The binder covers an open stretch of β-sheet on a sugar phosphate isomerase/epimerase from Rotaria, or possibly one domain of it. Exposed strand edges there offer backbone hydrogen bonds, flanked by hydrophobic and charged side chains. The binder, a 75-residue miniprotein, pairs its first strand with a strand near the target's C-terminus and its second with one near the N-terminus. All structures and binding effects described here come from computation, and none has been measured.

Target sequence: MPVPQLKIFRTLWGVEAQFSTDINVLFAEIHRLGYTGVEASLSDIYRLSNNDRNVFHQALHDHKLELIGTVSTSFCPAEPNVWHDLSIGEHLANLDKQLSELIEYKPIHVNIQGGQDSWSMAQKEEYFEKALEIQAKYPQVTSSHEVRIISDFTLH

Starting binder, which serves as the first lead: MVLELRNVPDLPGLIEVTREVIERNGVDGEVYMKVNDSRQDVLVGIPQIPKTPEEVELALRVFSDIIRDYRERIS

The two are predicted to dock like this:
């Protein structure tokens, strides 16, 4: 029987302040620390230098790292810190655009933070039905919407 | 489903607990753990979408076991 594998991914968010240099140096260190791969959104990737962005996929491969992609439908990759009250159609357009661009980096999986908490149940149902149709356009990658459960260890 | 663990004091210990829990519960497939730069914020994800109430119960039991066993370990 195959043994279940725990794969450990280092988020790319937050490292740009610490490693403003060669992505190969960063990925070599991530591999040395025992990580299976990197987790990144398009905004993380697009914040890299042009050189680092152009070699991103090759650098992952060269350092034996896998990629998990992350999508948020609440904001545009070009303006990642600007949140807007978006329509269902705008969320779906963001999903479609981000999936279409992320697949070029060959992630093993994409996590989707989709929709808005402010929507009625009917609006949420419309979003998720149409989101499934969009996800089906990209069968080369598995993708799923995140549901989170939180545990905090501050006062253990 | 994703378990978010905040302010984790002992990442190597959490990794060990997570491996033991997924093996003990017979999780079929891969489990992902995502770690930030500080090594204190961790997400544990089961990428297979649960399709039945039984699969949801397994995922919740795995997450509950991780929390309980890890709290015992660091107490």
């Amino acid at each position: 029987m195959p043994v279940p594998q725990l794969k450990i991914f280092r988020t790319l968010w937050g490292v740009e302040a610490q490693f403003s240099t060669d992505i190969n140096v960063l990925f070599a260190e991530i591999h040395r620390l025992g990580y299976t791969g990197v987790e990144a959104s398009l905004s993380d990737i697009y914040r890299l230098s042009n050189n680092d962005r152009n070699v991103f996929h090759q650098a992952l491969h060269d350092h034996k790292l896998e990629l998990i992609g992350t999508v948020s439908t609440s904001f545009c990759p070009a303006e990642p810190n600007v949140w807007h009250d978006l329509s269902i159609g705008e969320h779906l357009a963001n999903l479609d655009k981000q999936l279409s661009e992320l697949i070029e980096y060959k992630p093993i999986h994409v996590n989707i933070q989709g929709g808005q908490d402010s929507w009625s149940m009917a609006q949420k149902e419309e979003y998720f039905e149409k989101a499934l149709e969009i996800q089906a356009k990209y069968p080369q990658v598995t993708s799923s919407h995140e549901v989170r459960i939180i545990s905090d260890f501050t006062l253990h | 489903m994703v378990l978010e663990l905040r302010n984790v004091p002992d990442l190597p210990g959490l990794i060990e607990v997570t491996r033991e829990v997924i093996e003990r519960n017979g999780v079929d497939g891969e489990v992902y753990m995502k770690v930030n730069d500080s090594r204190q914020d961790v997400l544990v994800g089961i990428p297979q979408i649960p399709k039945t109430p039984e699969e949801v119960e397994l995922a919740l039991r795995v997450f509950s076991d991780i929390i309980r066993d890890y709290r015992e370990r660091i107490s």

The first step changes glycine 45 to arginine in the binder's third strand, where the glycine has no lasting contact with the target. The result is a better predicted binder and becomes the current lead. Arg45 forms salt bridges with the target's Glu39 and Glu146 and rests against Asn111. A long, positive side chain probably suits this acidic patch, which glycine cannot reach.

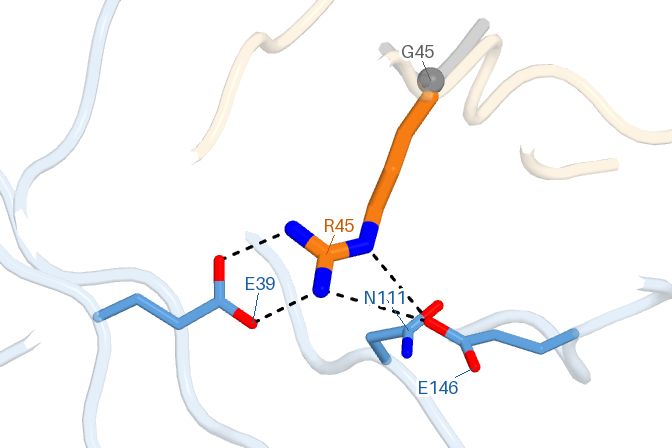
Glycine 45 to arginine, with the old residue in gray, the new in orange and the target's Glu39, Asn111 and Glu146 in blue. These views use one predicted model apiece and draw its polar contacts as dashes; the discussion ignores those that don't recur across predictions.

Next comes proline 47 to asparagine, at a third-strand position that lies against the target's His109. This makes a much poorer predicted binder. Asn47 finds no steady partner, while binder Tyr32 loses His109 and Arg45 loses Glu39. In this setting, the proline may help hold its neighbors in place.

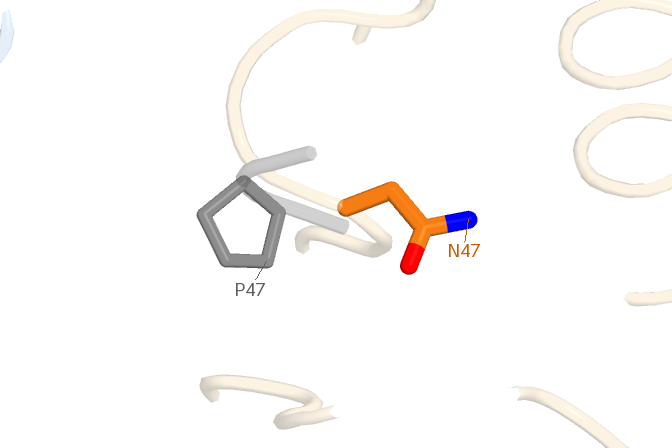
Proline 47 to asparagine, with the old binder laid onto the new pose and no target residue near enough to draw.

Valine 2 to glutamine is paired with isoleucine 15 to phenylalanine. The first-strand valine touches target Glu146 and Arg148, and the isoleucine, in the first helix, touches Ile8. The variant is a poorer predicted binder. Both new residues keep these partners, so the contacts offer little explanation.

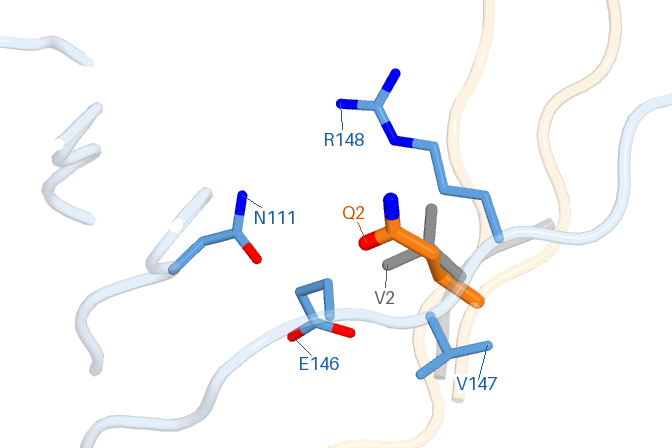
Valine 2 to glutamine beside the target's Glu146, Val147 and Arg148.

Two second-strand replacements follow, glutamate 30 to phenylalanine and valine 35 to tyrosine. The glutamate forms a salt bridge with target Lys7, while the valine makes backbone hydrogen bonds to Phe9 and Thr11. Together they give a poorer predicted binder. Phe30 spreads over Gln5, Lys7 and Ile108, and the new tyrosine reaches Ile8, but the salt bridge and the Thr11 bond disappear. Added bulk apparently fails to repay those losses.

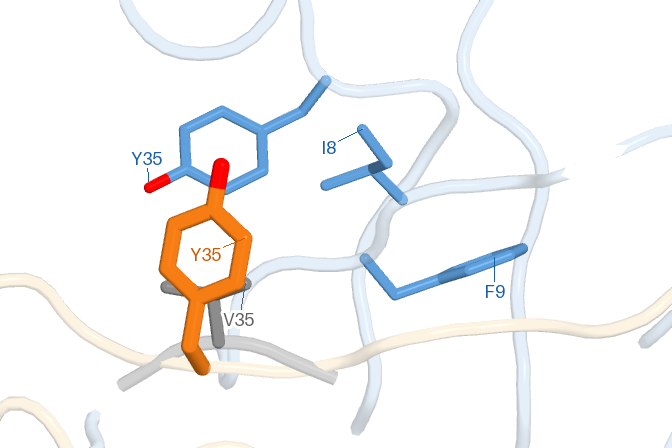
Valine 35 to tyrosine near the target's Ile8, Phe9 and Tyr35.

On the same strand, tyrosine 32 to glutamate replaces a ring nestled among the target's Lys7, Phe9, Ile68, Ile108 and His109. This is a poorer predicted binder. Glu32 hydrogen-bonds to His109 and touches Phe9 but leaves both isoleucines, and binder Arg45 loses its salt bridges. A charged group is probably ill suited to this largely hydrophobic patch.

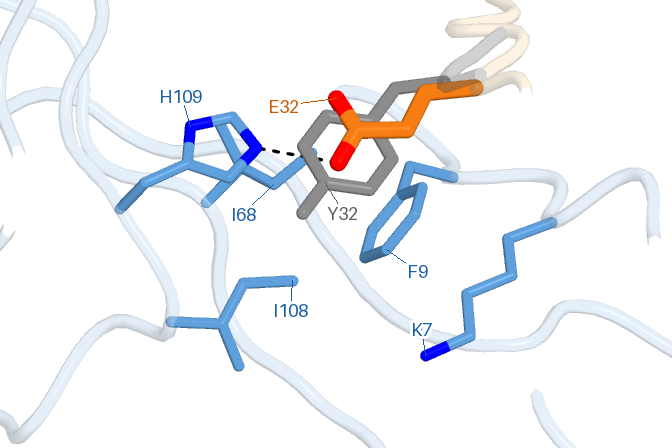
Tyrosine 32 to glutamate among the target's Lys7, Phe9, Ile68, Ile108 and His109.

The next step combines arginine 6 to serine with asparagine 36 to leucine. The arginine lies across target Ile150 and Asp152 from the first strand, and the asparagine only grazes Thr11. A much poorer predicted binder results. Ser6 keeps the backbone pairing but loses Ile150, and Leu36 adds little. Losing a long, positive side chain beside an aspartate may contribute.

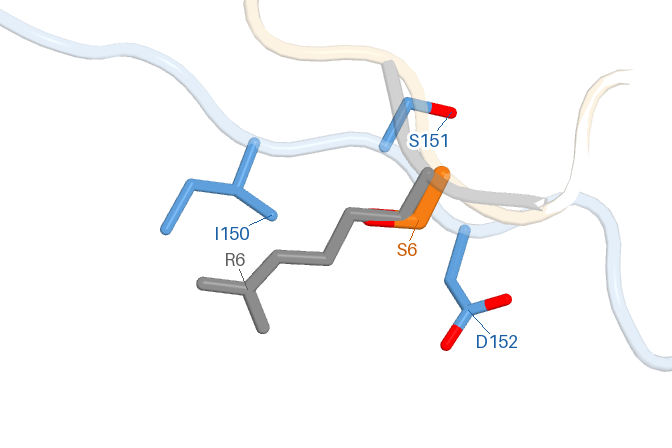
Arginine 6 to serine beside the target's Ile150, Ser151 and Asp152.

Arginine 6 to isoleucine is then tried with isoleucine 22 to phenylalanine, at a first-helix site touching target Pro4 and Leu6. The pair yields a much poorer predicted binder. Ile6 keeps the arginine's partners, though not its charge. Phe22 loses Pro4, and the binder's second strand gives up its salt bridge to Lys7 and backbone bond to Gln5. Either replacement could be responsible.

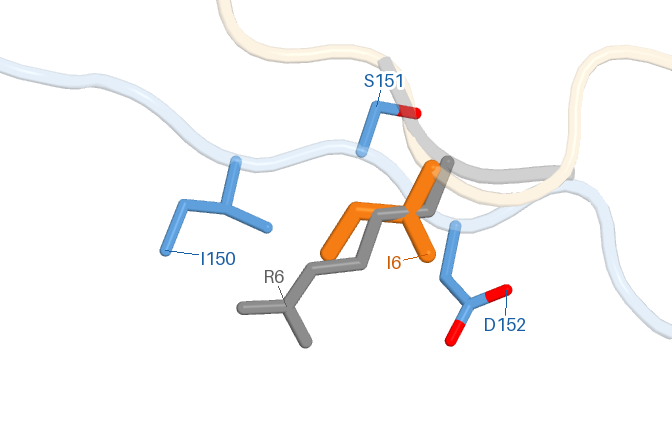
Arginine 6 to isoleucine against the target's Ile150, Ser151 and Asp152.

Lysine 34 to methionine comes with phenylalanine 63 to tyrosine. The second-strand lysine touches target Thr11 and forms a salt bridge with Glu39, while the phenylalanine, in the second helix, rests on Ile149. This variant is a better predicted binder, and both replacements enter the current lead. Met34 lies against Glu39 and Tyr63 brushes Ile149. Binder Arg45 trades its Glu39 bridge for hydrogen bonds to Asn111 and Ser144. Removing a positive charge near Arg45 may help, though neither replacement is tested alone.

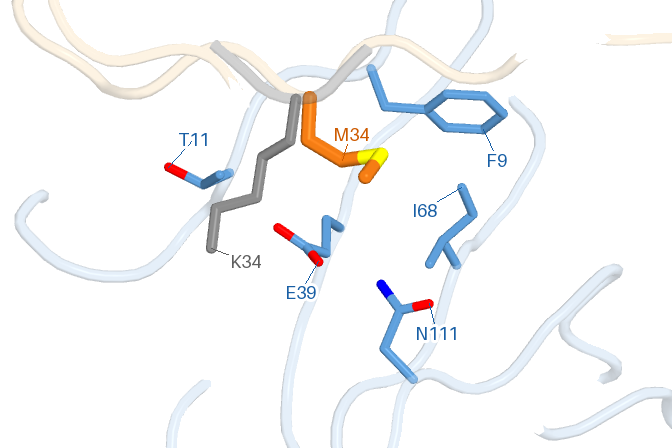
Lysine 34 to methionine near the target's Phe9, Thr11 and Glu39.

Leucine 14 to isoleucine alters a first-helix residue that makes no steady target contact. The variant is neither a better nor a poorer predicted binder, and the lead stays. Ile14 also stays clear of the target, which probably explains the tolerance despite small contact changes elsewhere.

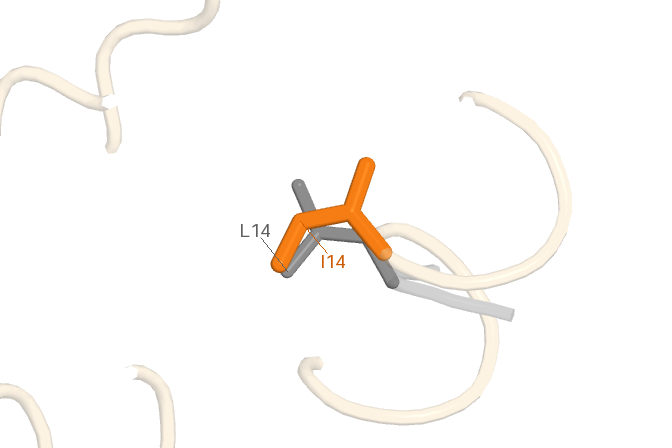
Leucine 14 to isoleucine, with no target residue near enough to draw.

Methionine 33 to lysine is joined by isoleucine 49 to serine. The methionine sits on target Leu6 and Ile8, and the isoleucine, in a loop, skims Ser143 and Ser144. The outcome is a poorer predicted binder. Ser49 has no partner, and the second strand slips by about two residues, so that Lys33 pairs with Phe9 and Thr11. The slip may spare the lysine's charge from hydrophobic burial.

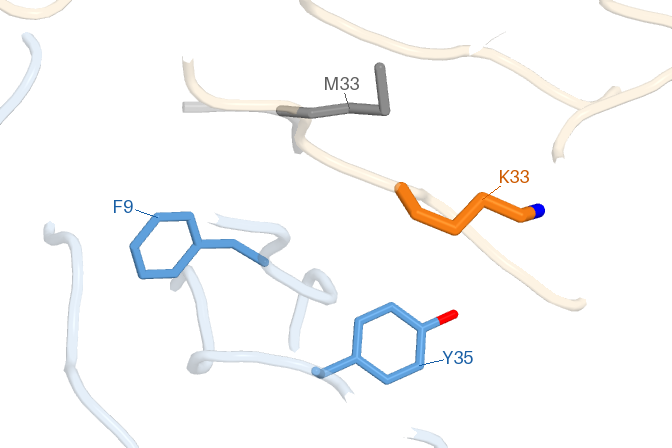
Methionine 33 to lysine near the target's Phe9 and Tyr35, with the old binder laid onto the new pose.

In the first helix, isoleucine 22 to valine accompanies glutamate 23 to isoleucine. The old isoleucine contacts target Pro4, which the glutamate hardly reaches. This design is a much poorer predicted binder. It adopts a different pose, with neither new residue holding the target. Weaker anchoring of the helix is one possible cause.

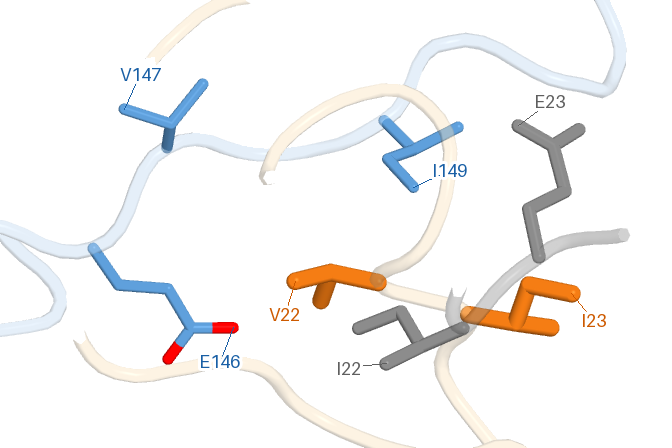
Isoleucine 22 to valine and glutamate 23 to isoleucine, with the old binder laid onto the new pose and the target's Glu146, Val147 and Ile149 drawn.

Methionine 1 to tyrosine and arginine 39 to asparagine change a terminal residue touching target Ile149 and a loop residue hydrogen-bonded to target Tyr35. They produce a much poorer predicted binder. Tyr1 adds contact with Val147, while Asn39 loses the hydrogen bond. That bond also vanishes in the neutral step at position 14, so its loss hardly explains the drop.

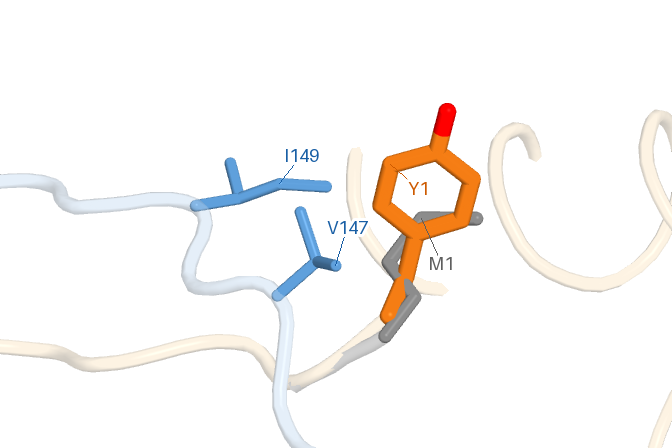
Methionine 1 to tyrosine beside the target's Val147 and Ile149.

Aspartate 41 to proline is now combined with proline 47 to asparagine. The aspartate sits in a loop without steady target contact, and Pro47 by now only grazes target His109. The combination is a better predicted binder and becomes the current lead. Asn47 hydrogen-bonds to Asn111, binder Arg45 regains Glu39, and binder Ile49 settles on His109. Pro41 does not engage the target but may stiffen its loop. Since the same asparagine fared badly earlier, its value seems to depend on context, whether Pro41 or the intervening Met34 and Tyr63.

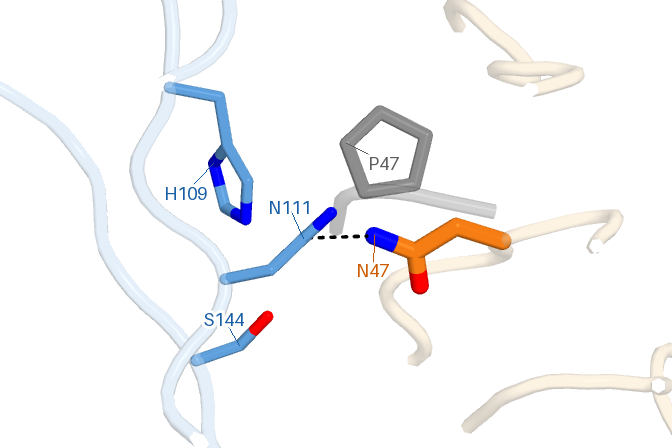
Proline 47 to asparagine near the target's His109, Asn111 and Ser144, with the old binder laid onto the new pose.

Isoleucine 15 to lysine and glutamate 30 to serine revisit the partners of target Ile8 and Lys7, respectively. The variant is a much poorer predicted binder. Both contacts persist, but Ser30 cannot form the salt bridge, and binder Arg45 loses its bridges too. Placing a charged residue against Ile8 may add to the cost.

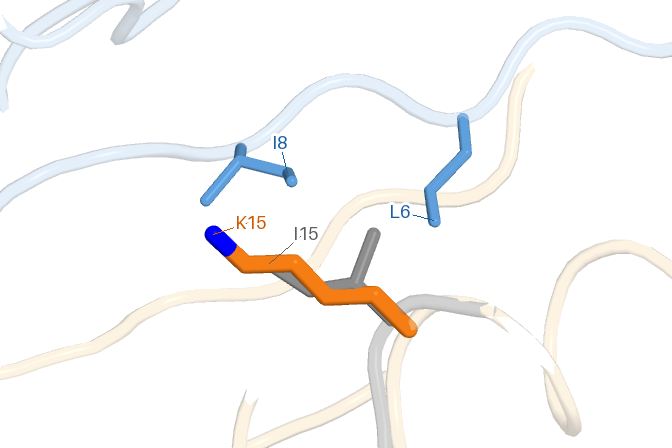
Isoleucine 15 to lysine beside the target's Leu6 and Ile8.

Leucine 5 to serine is tested with proline 9 to valine. The first-strand leucine presses against target Phe153, which the loop proline touches lightly. What emerges is a much poorer predicted binder. It cannot be placed reliably on the target, so its contacts are unknown. Losing hydrophobic cover for Phe153 is a plausible cause.

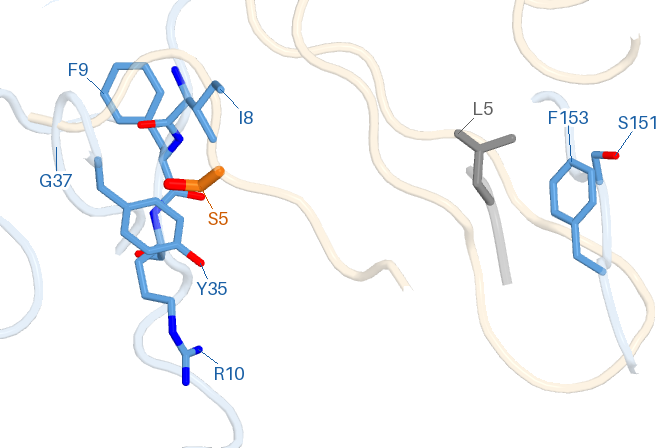
Leucine 5 to serine, with the variant laid onto the earlier pose near target residues including Ile8, Phe9 and Phe153.

Leucine 5 to histidine changes that same partner of target Phe153, alongside aspartate 28 to tryptophan in a loop skimming target Pro2. This too is a much poorer predicted binder. Trp28 rests on Pro2, but His5 loses Phe153. Both polar replacements at position 5 point to a need for hydrophobicity, though each comes with a second change.

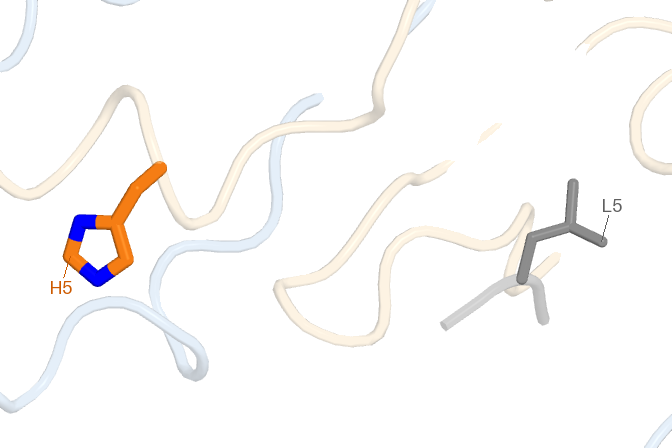
Leucine 5 to histidine, with the old binder laid onto the new pose and no target residue near enough to draw.

Arginine 19 to asparagine shortens a first-helix side chain lying on target Leu6. As a predicted binder, the variant is about equal to the current lead, which is retained. Asn19 still touches Leu6, suggesting that the arginine's charge and length matter little here.

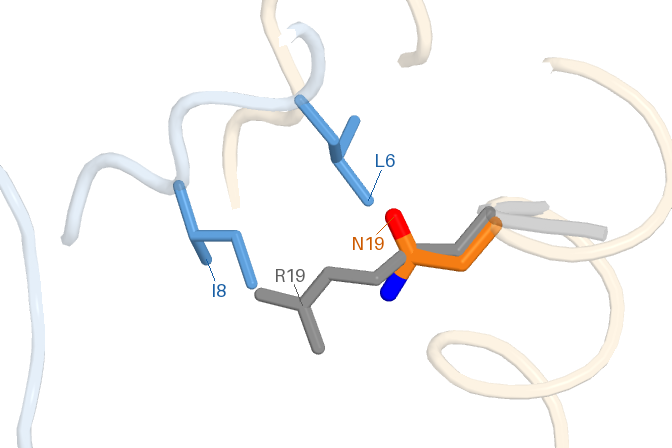
Arginine 19 to asparagine near the target's Leu6 and Ile8.

Glutamate 4 to asparagine replaces a first-strand residue that forms a salt bridge with target Arg148 and touches Ile150. This alone makes a much poorer predicted binder. Asn4 keeps Ile150 and the backbone pairing, but the bridge is gone, the pose shifts, and binder Asp37 loses target Arg10. The charge pair probably helps position the whole binder.

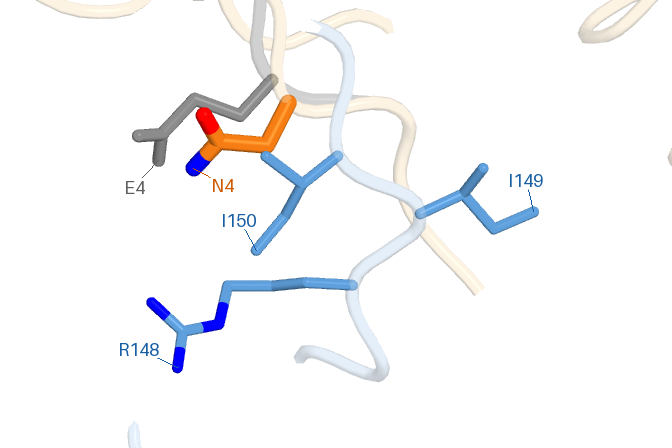
Glutamate 4 to asparagine beside the target's Arg148, Ile149 and Ile150.

Glutamate 30 to arginine reverses the charge opposite target Lys7. The reversal gives a much poorer predicted binder. Arg30 hydrogen-bonds to Gln5 but brings two positive charges together, and binder Met33 loses Leu6 and Ile8. As phenylalanine and serine also appear in poorer variants, the acid itself is probably what counts.

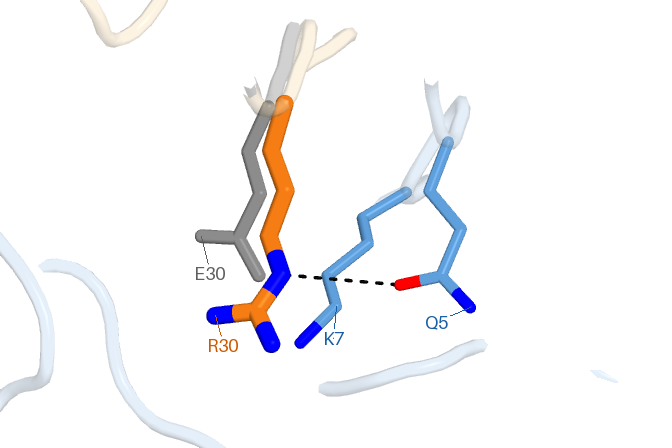
Glutamate 30 to arginine beside the target's Gln5 and Lys7.

The best design overall carries Met34, Pro41, Arg45, Asn47 and Tyr63. It is a far better predicted binder than the starting design, and its interface is modelled with confidence.

Its sequence: MVLELRNVPDLPGLIEVTREVIERNGVDGEVYMMVNDSRQPVLVRINQIPKTPEEVELALRVYSDIIRDYRERIS

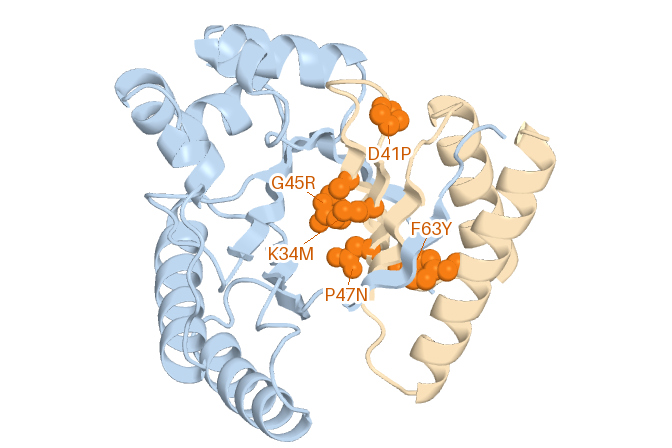
The whole final complex, with the target in pale blue, the binder in pale orange and the side chains that differ from the start as orange spheres.

For this target, the predictions favor two binder strands held in register, one along target Val147 to Phe153 and the other along Gln5 to Thr11. They favor complementary charges, with binder Glu4 facing Arg148, Glu30 facing Lys7, and Arg45 reaching Glu39 and Glu146. They also favor binder Tyr32 over Ile68 and Ile108 and, less certainly because the evidence comes from paired replacements, Leu5 on Phe153, Ile15 and Met33 on Ile8, Ile22 on Pro4, and Arg6 across Ile150 and Asp152. Met34 with Tyr63, and Pro41 with Asn47, are supported only as pairs, while binder positions 14 and 19 tolerate the replacements tried. The changes to avoid are removing or reversing the acids at positions 4 and 30, putting polar side chains on the hydrophobic patches, and adding bulk at the expense of strand pairing.